# Designing a minibinder against phosphonoacetaldehyde reductase

A phenylalanine near the end of one target helix is the landmark of this site on phosphonoacetaldehyde reductase. Flanked by two glutamates, it meets helices 1 and 3 of a 69-residue minibinder. Every structure and outcome here is computed, and nothing has been measured.

Target, possibly one domain of the enzyme: MKVSYLAGQAINITATTAPHAMSYKLTSLTGIAHGHAVSVTLPYVYKYMLEIAKKSEDKELKQTFVNLAKIFETSETKLFEVILNIFNEFELEKPTVTEDQLIELINDVNEERLQNNPVLLDKEAIEEIYRSALIVKK

Starting binder: MTEEEKEELLERLKELIKRAQKGEIISDEEIEEVKSKLEEAYKDSPMMYFLLKDPVKLLEELNEKNKNQ

Modelled complex:
């Protein structure tokens, strides 16, 4: 029961809609499959959230990511690398977008679908995540 | 899932995705094999499920595209 409860809470964080909310327009603009779009984006959503939790004074938020790291059998400081390495094994190319397309991506994200995310993902956060996940050409 | 089983699932999924990226049609049996192992992972390794469900979706999407060409 305790393991199932902890796994359930980590699943809620891992199953956040942020990577999926960010994938729809990316697929439309670049033609890549939805699974490709989510897979290149998801590690950088977690990277952003981990950086916010590191700086936060909110002990419950910090504990959330400590608990998540335990499920990945790693530490909070290594969690991004573990997630990224798993996805890098699929050797999915980073999509390329223009600056104008990046603006379209940021503005298309449905903020309502982000409400349950444990870290606020405003437009500045979304831009940082996309710039990490994509190749942005000038 | 044991650590060995987790690695085997990851390697198998990687292999299938690479074959599909090259245009190969993946058999229903091979698709079902990885989907079944992913469903079993949900019961005792939910992390593997939530990390791999989108790569499995990618495999299915590639396979459907290949079948339609």
């Amino acid at each position: 029961m305790k393991v199932s409860y902890l796994a359930g809470q980590a699943i809620n964080i891992t199953a956040t809609t942020a990577p999926h909310a960010m994938s729809y327009k990316l697929t439309s603009l670049t033609g890549i499959a939805h699974g490709h779009a989510v897979s290149v984006t998801l590690p950088y959503v977690y990277k952003y959230m981990l950086e916010i939790a590191k700086k936060s004074e909110d002990k419950e938020l910090k504990q959330t990511f400590v608990n998540l790291a335990k499920i990945f059998e790693t530490s909070e400081t290594k969690l991004f690398e573990v997630i990224l390495n798993i996805f890098n094994e699929f050797e999915l190319e980073k999509p390329t977008v223009t600056e104008d397309q990046l603006i379209e991506l940021i503005n298309d994200v449905n903020e309502e679908r982000l409400q349950n995310n444990p870290v606020l993902l405003d437009k500045e956060a979304i831009e940082e995540i996309y710039r990490s996940a994509l190749i942005v050409k000038k | 899932m044991t650590e060995e089983e987790k690695e085997e699932l990851l390697e198998r999924l990687k292999e299938l995705i690479k074959r599909a990226q090259k245009g190969e049609i993946i058999s229903d049996e091979e698709i079902e094999e990885v989907k079944s192992k992913l469903e079993e992972a949900y019961k005792d390794s939910p992390m593997m499920y939530f990390l791999l469900k989108d790569p499995v979706k990618l495999l299915e999407e590639l396979n459907e595209k290949n079948k339609n060409q």

That landmark is the target's Phe90. Each step changes the incumbent, the best design so far, and is compared with it. Changed residues always belong to the binder.

## Step 1: Pro46 to Met, Glu61 to Trp

Problem: How do two larger side chains fare in helix 3?

Solution: The variant ranks far lower. Met46 keeps target Ile11 but loses Ala7. Trp61 lies against target Ala33, Gly35 and Leu92, without glutamate's hydrogen bonds to the His34 and Gly35 backbone, and the binder shifts. Losing that polar anchor may matter.

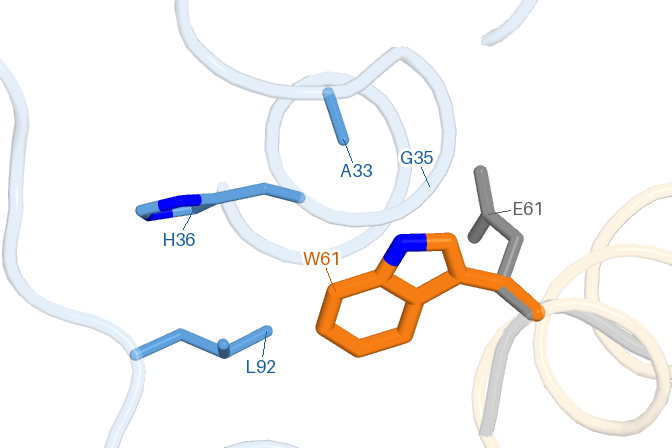
Glu61 to Trp near Ala33, Gly35 and Leu92, with the old side chain gray, the new orange and target residues blue. Each close-up shows one of several predicted models, with close polar atoms joined by dashes; the text follows the consensus of the predictions, so the two can differ.

## Step 2: Leu10 to Ala

Problem: What does shortening this helix 1 side chain do?

Solution: The modelled interaction gets weaker. Leucine rests on target Glu89 and Phe90, whereas alanine only grazes Phe90. A methyl group is probably too small to cover this surface.

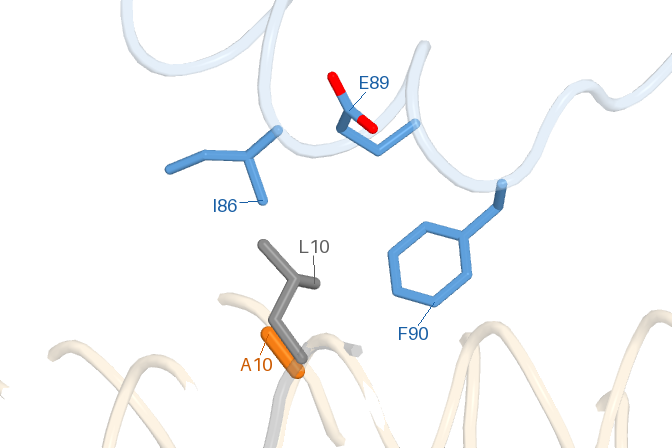
Leu10 to Ala near target Ile86, Glu89 and Phe90.

## Step 3: Lys18 to Arg, Leu58 to Asn

Problem: What follows from changing helices 1 and 3 together?

Solution: Binding is much less likely, by the model, which finds no reliable placement. Lys18 has a salt bridge to target Glu91, and Leu58 touches Gly35 and Leu92. Arginine keeps the charge while asparagine gives up hydrophobic surface, but their effects cannot be separated.

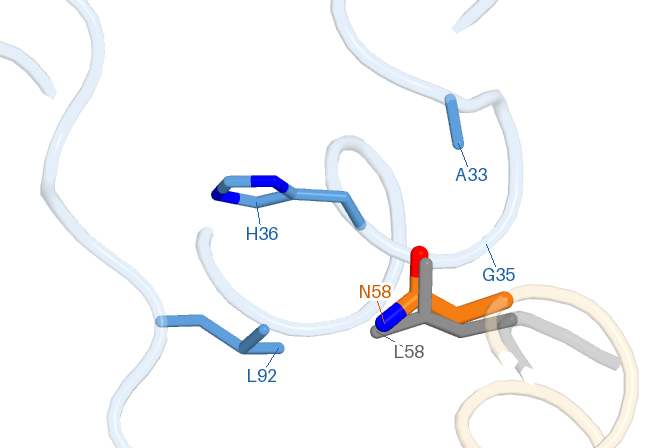
Leu58 to Asn near target Gly35, His36 and Leu92.

## Step 4: Glu11 to Asp, Leu13 to Val, Glu61 to Arg

Problem: How do two shortenings in helix 1 combine with a charge reversal in helix 3?

Solution: They fall far behind in the prediction, with no dependable arrangement. Asp11 retains the negative charge that lies near target Glu89, and valine shortens a side chain touching Phe90. Arginine cannot accept Glu61's hydrogen bonds from the target backbone, one possible cause.

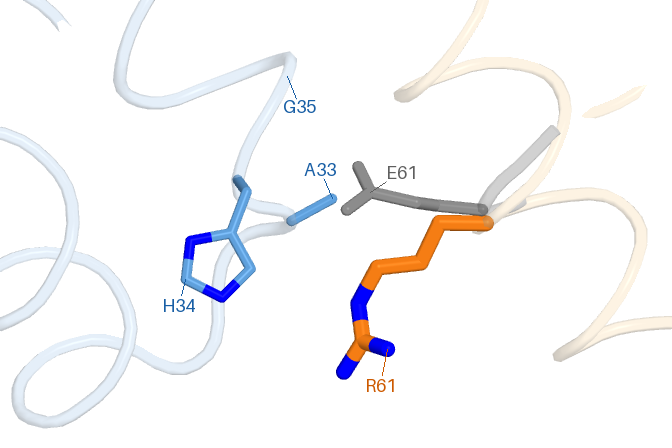
Glu61 to Arg near target Ala33, His34 and Gly35.

## Step 5: Glu3 to Lys, Tyr42 to Arg

Problem: What does positive charge do in helices 1 and 2?

Solution: This pair is predicted to stabilize the complex and becomes the incumbent. Neither new residue holds a steady contact, but Glu3 no longer sits near the target's Glu73. Relief of that repulsion is plausible, though Arg42 may contribute.

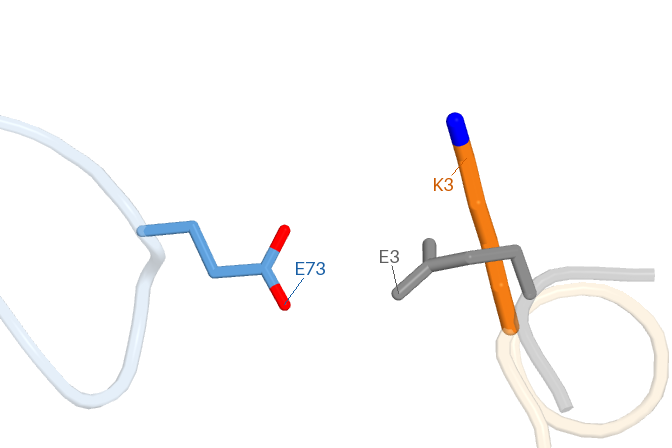
Glu3 to Lys near target Glu73.

## Step 6: Met47 to Glu, Met48 to Phe

Problem: What happens when helix 3 loses two methionines?

Solution: The design ranks higher, and both changes stay. Met47 lies against target Ile11, Tyr46, Leu68 and Phe72; Glu47 keeps Leu68 and hydrogen-bonds to Asn67. Phe48 covers target Ile71 and Phe72, where Met48 has no lasting contact. The pair seems to divide the polar and hydrophobic work. The binder's Lys3 also gains a salt bridge to Glu73.

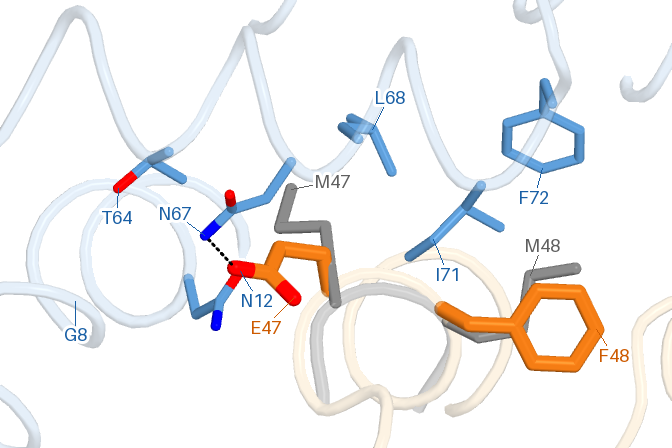
Met47 to Glu and Met48 to Phe near target Asn67, Leu68, Ile71 and Phe72.

## Step 7: Glu47 to Gln, Glu61 to Thr

Problem: How does helix 3 respond to neutralizing two acids?

Solution: The modelled interaction gets much weaker. Gln47 touches target Thr14, Leu68 and Ile71 but drops the Asn67 hydrogen bond. Thr61 skims Ala33 and loses the bond to Gly35's backbone. Either loss could be responsible.

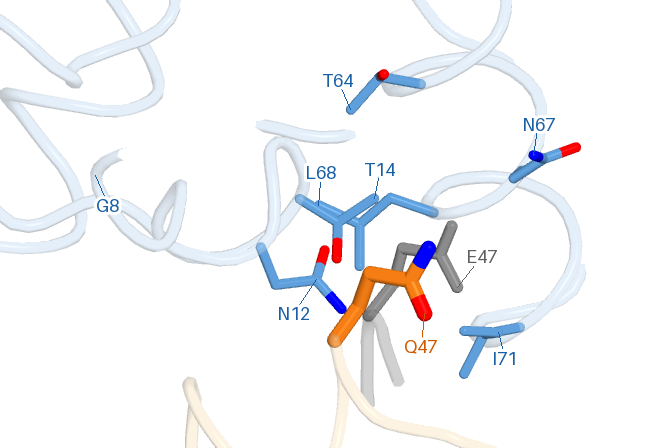
Glu47 to Gln near target Thr14, Asn67, Leu68 and Ile71.

## Step 8: Lys6 to Leu

Problem: What does a hydrophobic residue do here in helix 1?

Solution: It is predicted to destabilize the complex greatly. Lysine brushes target Ile71 and leucine brushes Phe72, which explains little. Further along, the binder's Lys14 loses its Glu89 salt bridge and Phe90 contact, suggesting an indirect effect.

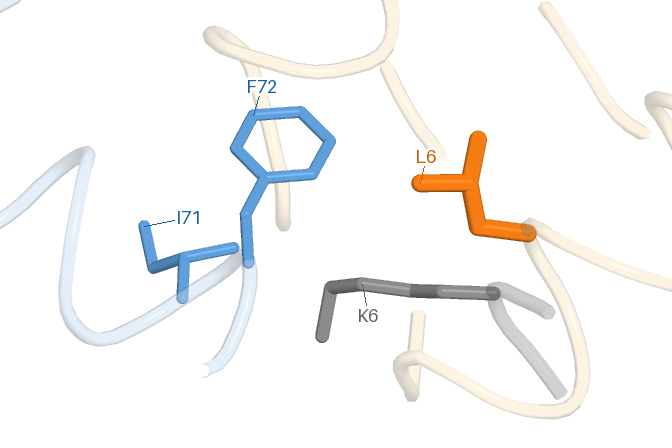
Lys6 to Leu near target Ile71 and Phe72.

## Step 9: Pro55 to Leu

Problem: What comes of replacing a proline within helix 3?

Solution: The design is more likely to bind, by the model, so Leu55 is kept. Both residues sit on target Phe87 and Phe90. Leucine may fill the space better, and it restores a backbone NH that could steady the helix. The binder's Lys18 gains a salt bridge to Glu89.

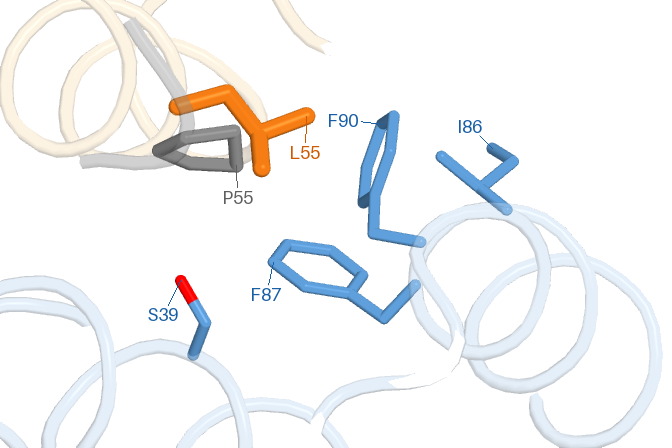
Pro55 to Leu near target Phe87 and Phe90.

## Step 10: Pro46 to Ile, Leu58 to His

Problem: How do a branched chain and a ring fare in helix 3?

Solution: They rank far lower, and the binder's position becomes uncertain. In the incumbent, Pro46 only skims target Tyr5, Gln9 and Asn12, while Leu58 meets Gly35. These contacts single out neither change.

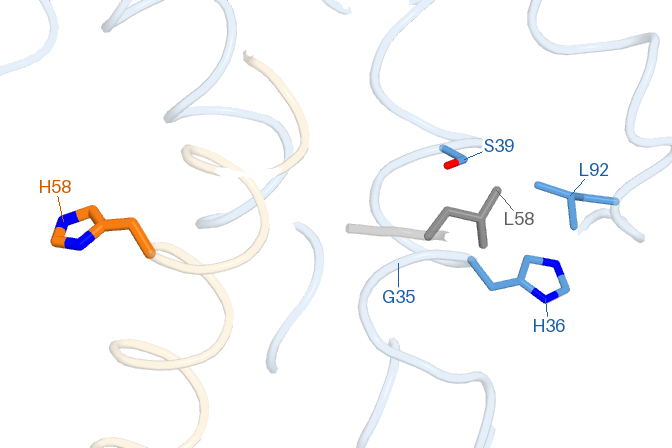
Leu58 to His near target Gly35, His36 and Leu92.

## Step 11: Lys6 to Gln, Lys14 to Met, Lys18 to Ala

Problem: What is the effect of removing three lysines from helix 1?

Solution: The variant is far less likely to bind, by the model, and has no trustworthy placement. Lys6 lightly touches target Ile71, while Lys14 and Lys18 both pair with Glu89. Neutral replacements cannot form those salt bridges, a likely cost.

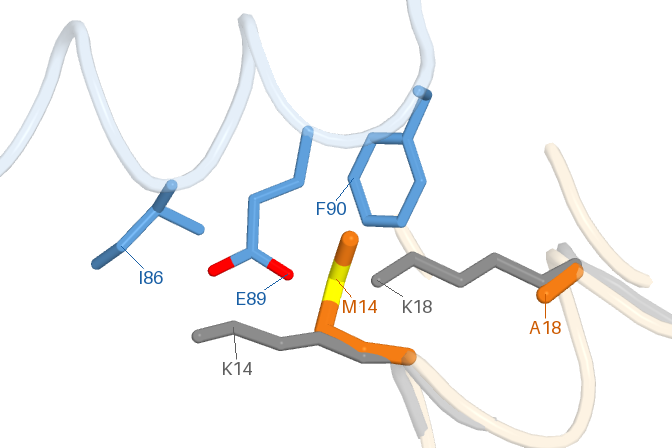
Lys14 to Met and Lys18 to Ala near target Ile86, Glu89 and Phe90.

## Step 12: Lys18 to Ala, Lys43 to Leu, Leu55 to Gln

Problem: How does one change in each helix play out?

Solution: The trio comes out far behind in the prediction. Ala18 loses the salt bridge to target Glu89, and Leu43 adds only a faint touch on Ser4. Gln55 hydrogen-bonds to Ser39 but puts a polar amide against Phe87 and Phe90, possibly a poor trade.

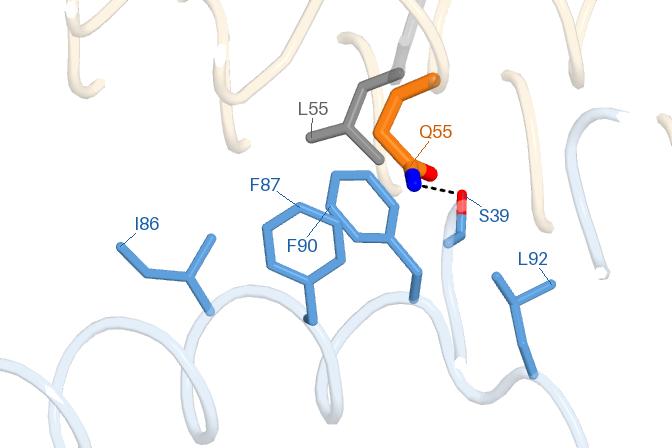
Leu55 to Gln near target Ser39, Phe87 and Phe90.

## Step 13: Lys3 to Leu, Glu61 to Met

Problem: What if charges in helices 1 and 3 become hydrophobic?

Solution: The modelled interaction weakens sharply. Leu3 trades the salt bridge to target Glu73 for contact with Ile71. Met61 lies along Ala33, His34 and Gly35 without glutamate's hydrogen bond. Packing apparently fails to replace these polar links.

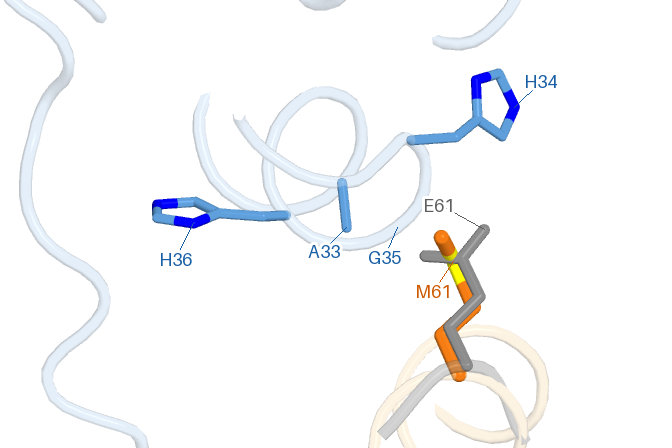
Glu61 to Met near target Ala33, His34 and Gly35.

## Step 14: Lys53 to Arg, Leu58 to Ala

Problem: What follows when one helix 3 residue grows and another shrinks?

Solution: The design ranks much lower. Arg53 gives up lysine's contact with target Thr16 and only brushes Ala15 and His20. Ala58 still meets Gly35, but the binder moves and its Leu10 and Lys14 leave Ile86, which may explain the drop.

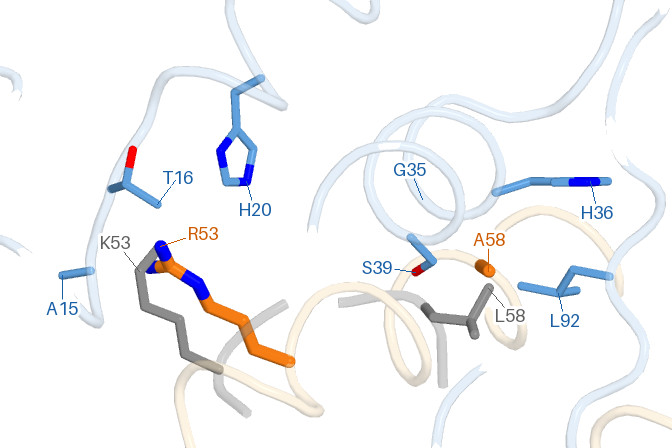
Lys53 to Arg and Leu58 to Ala near target Thr16, His20 and Gly35.

## Step 15: Glu47 to Asp, Phe48 to Asp

Problem: How do adjacent aspartates fare in helix 3?

Solution: They are predicted to destabilize the complex severely, leaving its geometry unresolved. Asp47 may be too short for glutamate's bond to target Asn67. Asp48 puts charge where phenylalanine covers the hydrophobic Ile71 and Phe72.

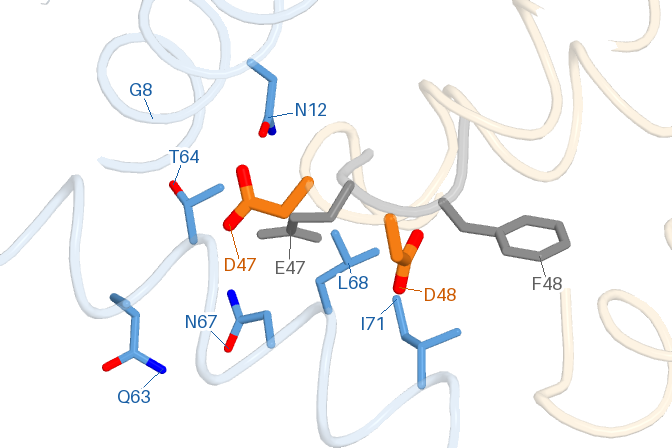
Glu47 to Asp and Phe48 to Asp near target Asn67, Leu68 and Ile71.

## Step 16: Leu10 to Ile, Ile17 to Val, Leu58 to His

Problem: How do two aliphatic swaps in helix 1 combine with histidine in helix 3?

Solution: They come out ahead in the prediction, and all carry forward. Ile10 adds target Phe72 to its Ile86 contact, Val17 keeps Phe90, and His58 adds His36 to Gly35. The broader packing may help. His58 also appears in step 10, so that drop may reflect Ile46.

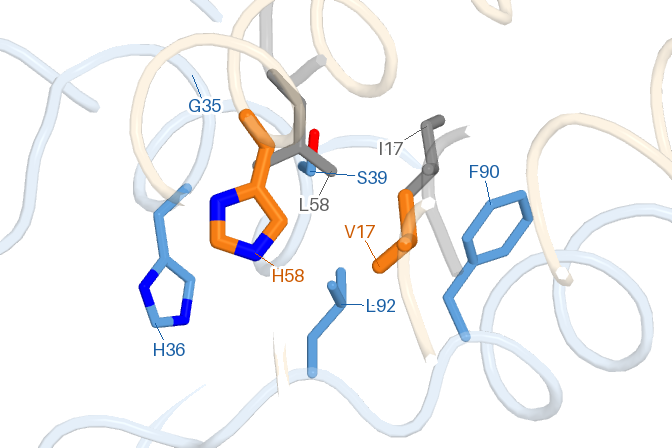
Leu58 to His and Ile17 to Val near target Gly35, His36 and Phe90.

## Step 17: Glu47 to Ser

Problem: What does a small polar residue do here in helix 3?

Solution: Binding becomes less likely, by the model. Serine touches target Thr14, losing Thr64, Leu68 and the Asn67 hydrogen bond. This lone change suggests that glutamate's reach and carboxylate suit the spot.

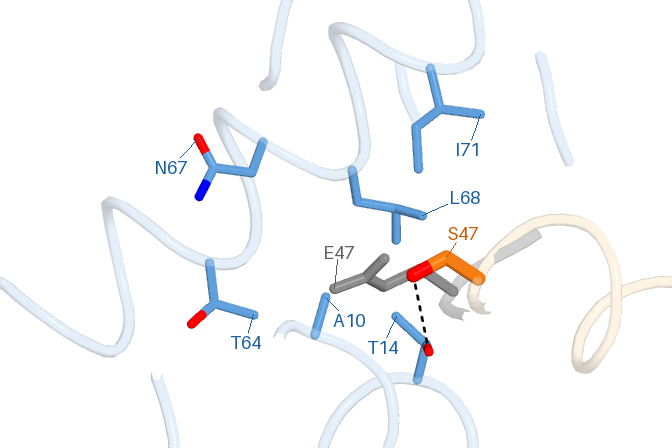
Glu47 to Ser near target Thr14, Thr64, Asn67 and Leu68.

## Step 18: Lys3 to Glu, Glu47 to Met

Problem: What does restoring two starting residues do?

Solution: The variant ranks far lower and cannot be placed with confidence. Glu3 replaces the salt-bridge partner of target Glu73 with a like charge, and Met47 lacks the carboxylate that bonds to Asn67. Both could contribute.

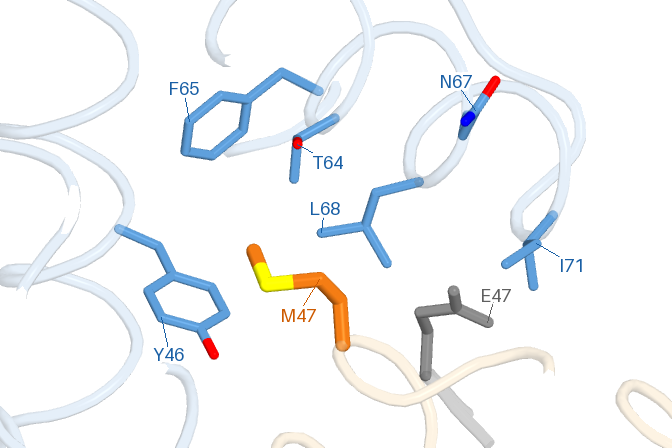
Glu47 to Met near target Thr64, Asn67 and Leu68.

## Step 19: Lys3 to Arg, Lys57 to Gln

Problem: How does replacing a lysine in each of helices 1 and 3 turn out?

Solution: The modelled interaction is about unchanged, and the incumbent stays. Arg3 preserves the salt bridge to target Glu73, and Gln57 touches Gly35 as lysine does. Charge seems dispensable at 57.

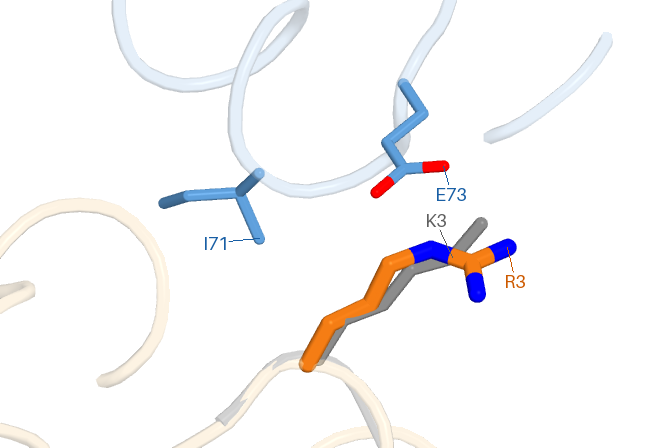
Lys3 to Arg near target Ile71 and Glu73.

## The final design

The best design comes from step 16 and ranks far above the start, with a confidently predicted interface. It carries Lys3, Ile10, Val17, Arg42, Glu47, Phe48, Leu55 and His58.

Final binder: MTKEEKEELIERLKELVKRAQKGEIISDEEIEEVKSKLEEARKDSPEFYFLLKDLVKHLEELNEKNKNQ

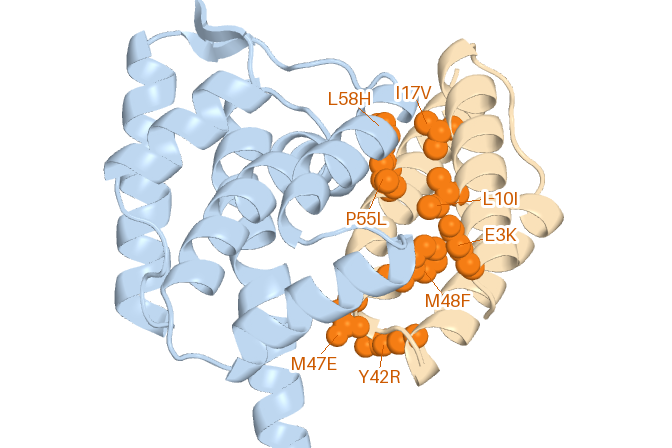
The final complex, target pale blue and binder pale orange, with side chains that differ from the start as orange spheres.

## What this target wants

The predictions favor hydrophobic cover for the target's Ile71, Phe72, Ile86, Phe87 and Phe90, supplied by binder Ile10, Leu13, Val17, Phe48, Leu51 and Leu55. Around it, they favor lysine or arginine at 3 facing Glu73, and lysines at 14 and 18 facing Glu89 and Glu91. Binder Glu47 bonds to Asn67, and Glu61 to the backbone around Gly35, where His58 also fits. Binder Lys53 and Asp54 bond to His20.

Single changes argue against Ala10, Leu6 and Ser47, and for leucine over proline at 55. Less certainly, because the changes come in groups, the predictions disfavor an acid at 3 or 48, neutral residues at 14 and 18, glutamine at 55 and replacing Glu61.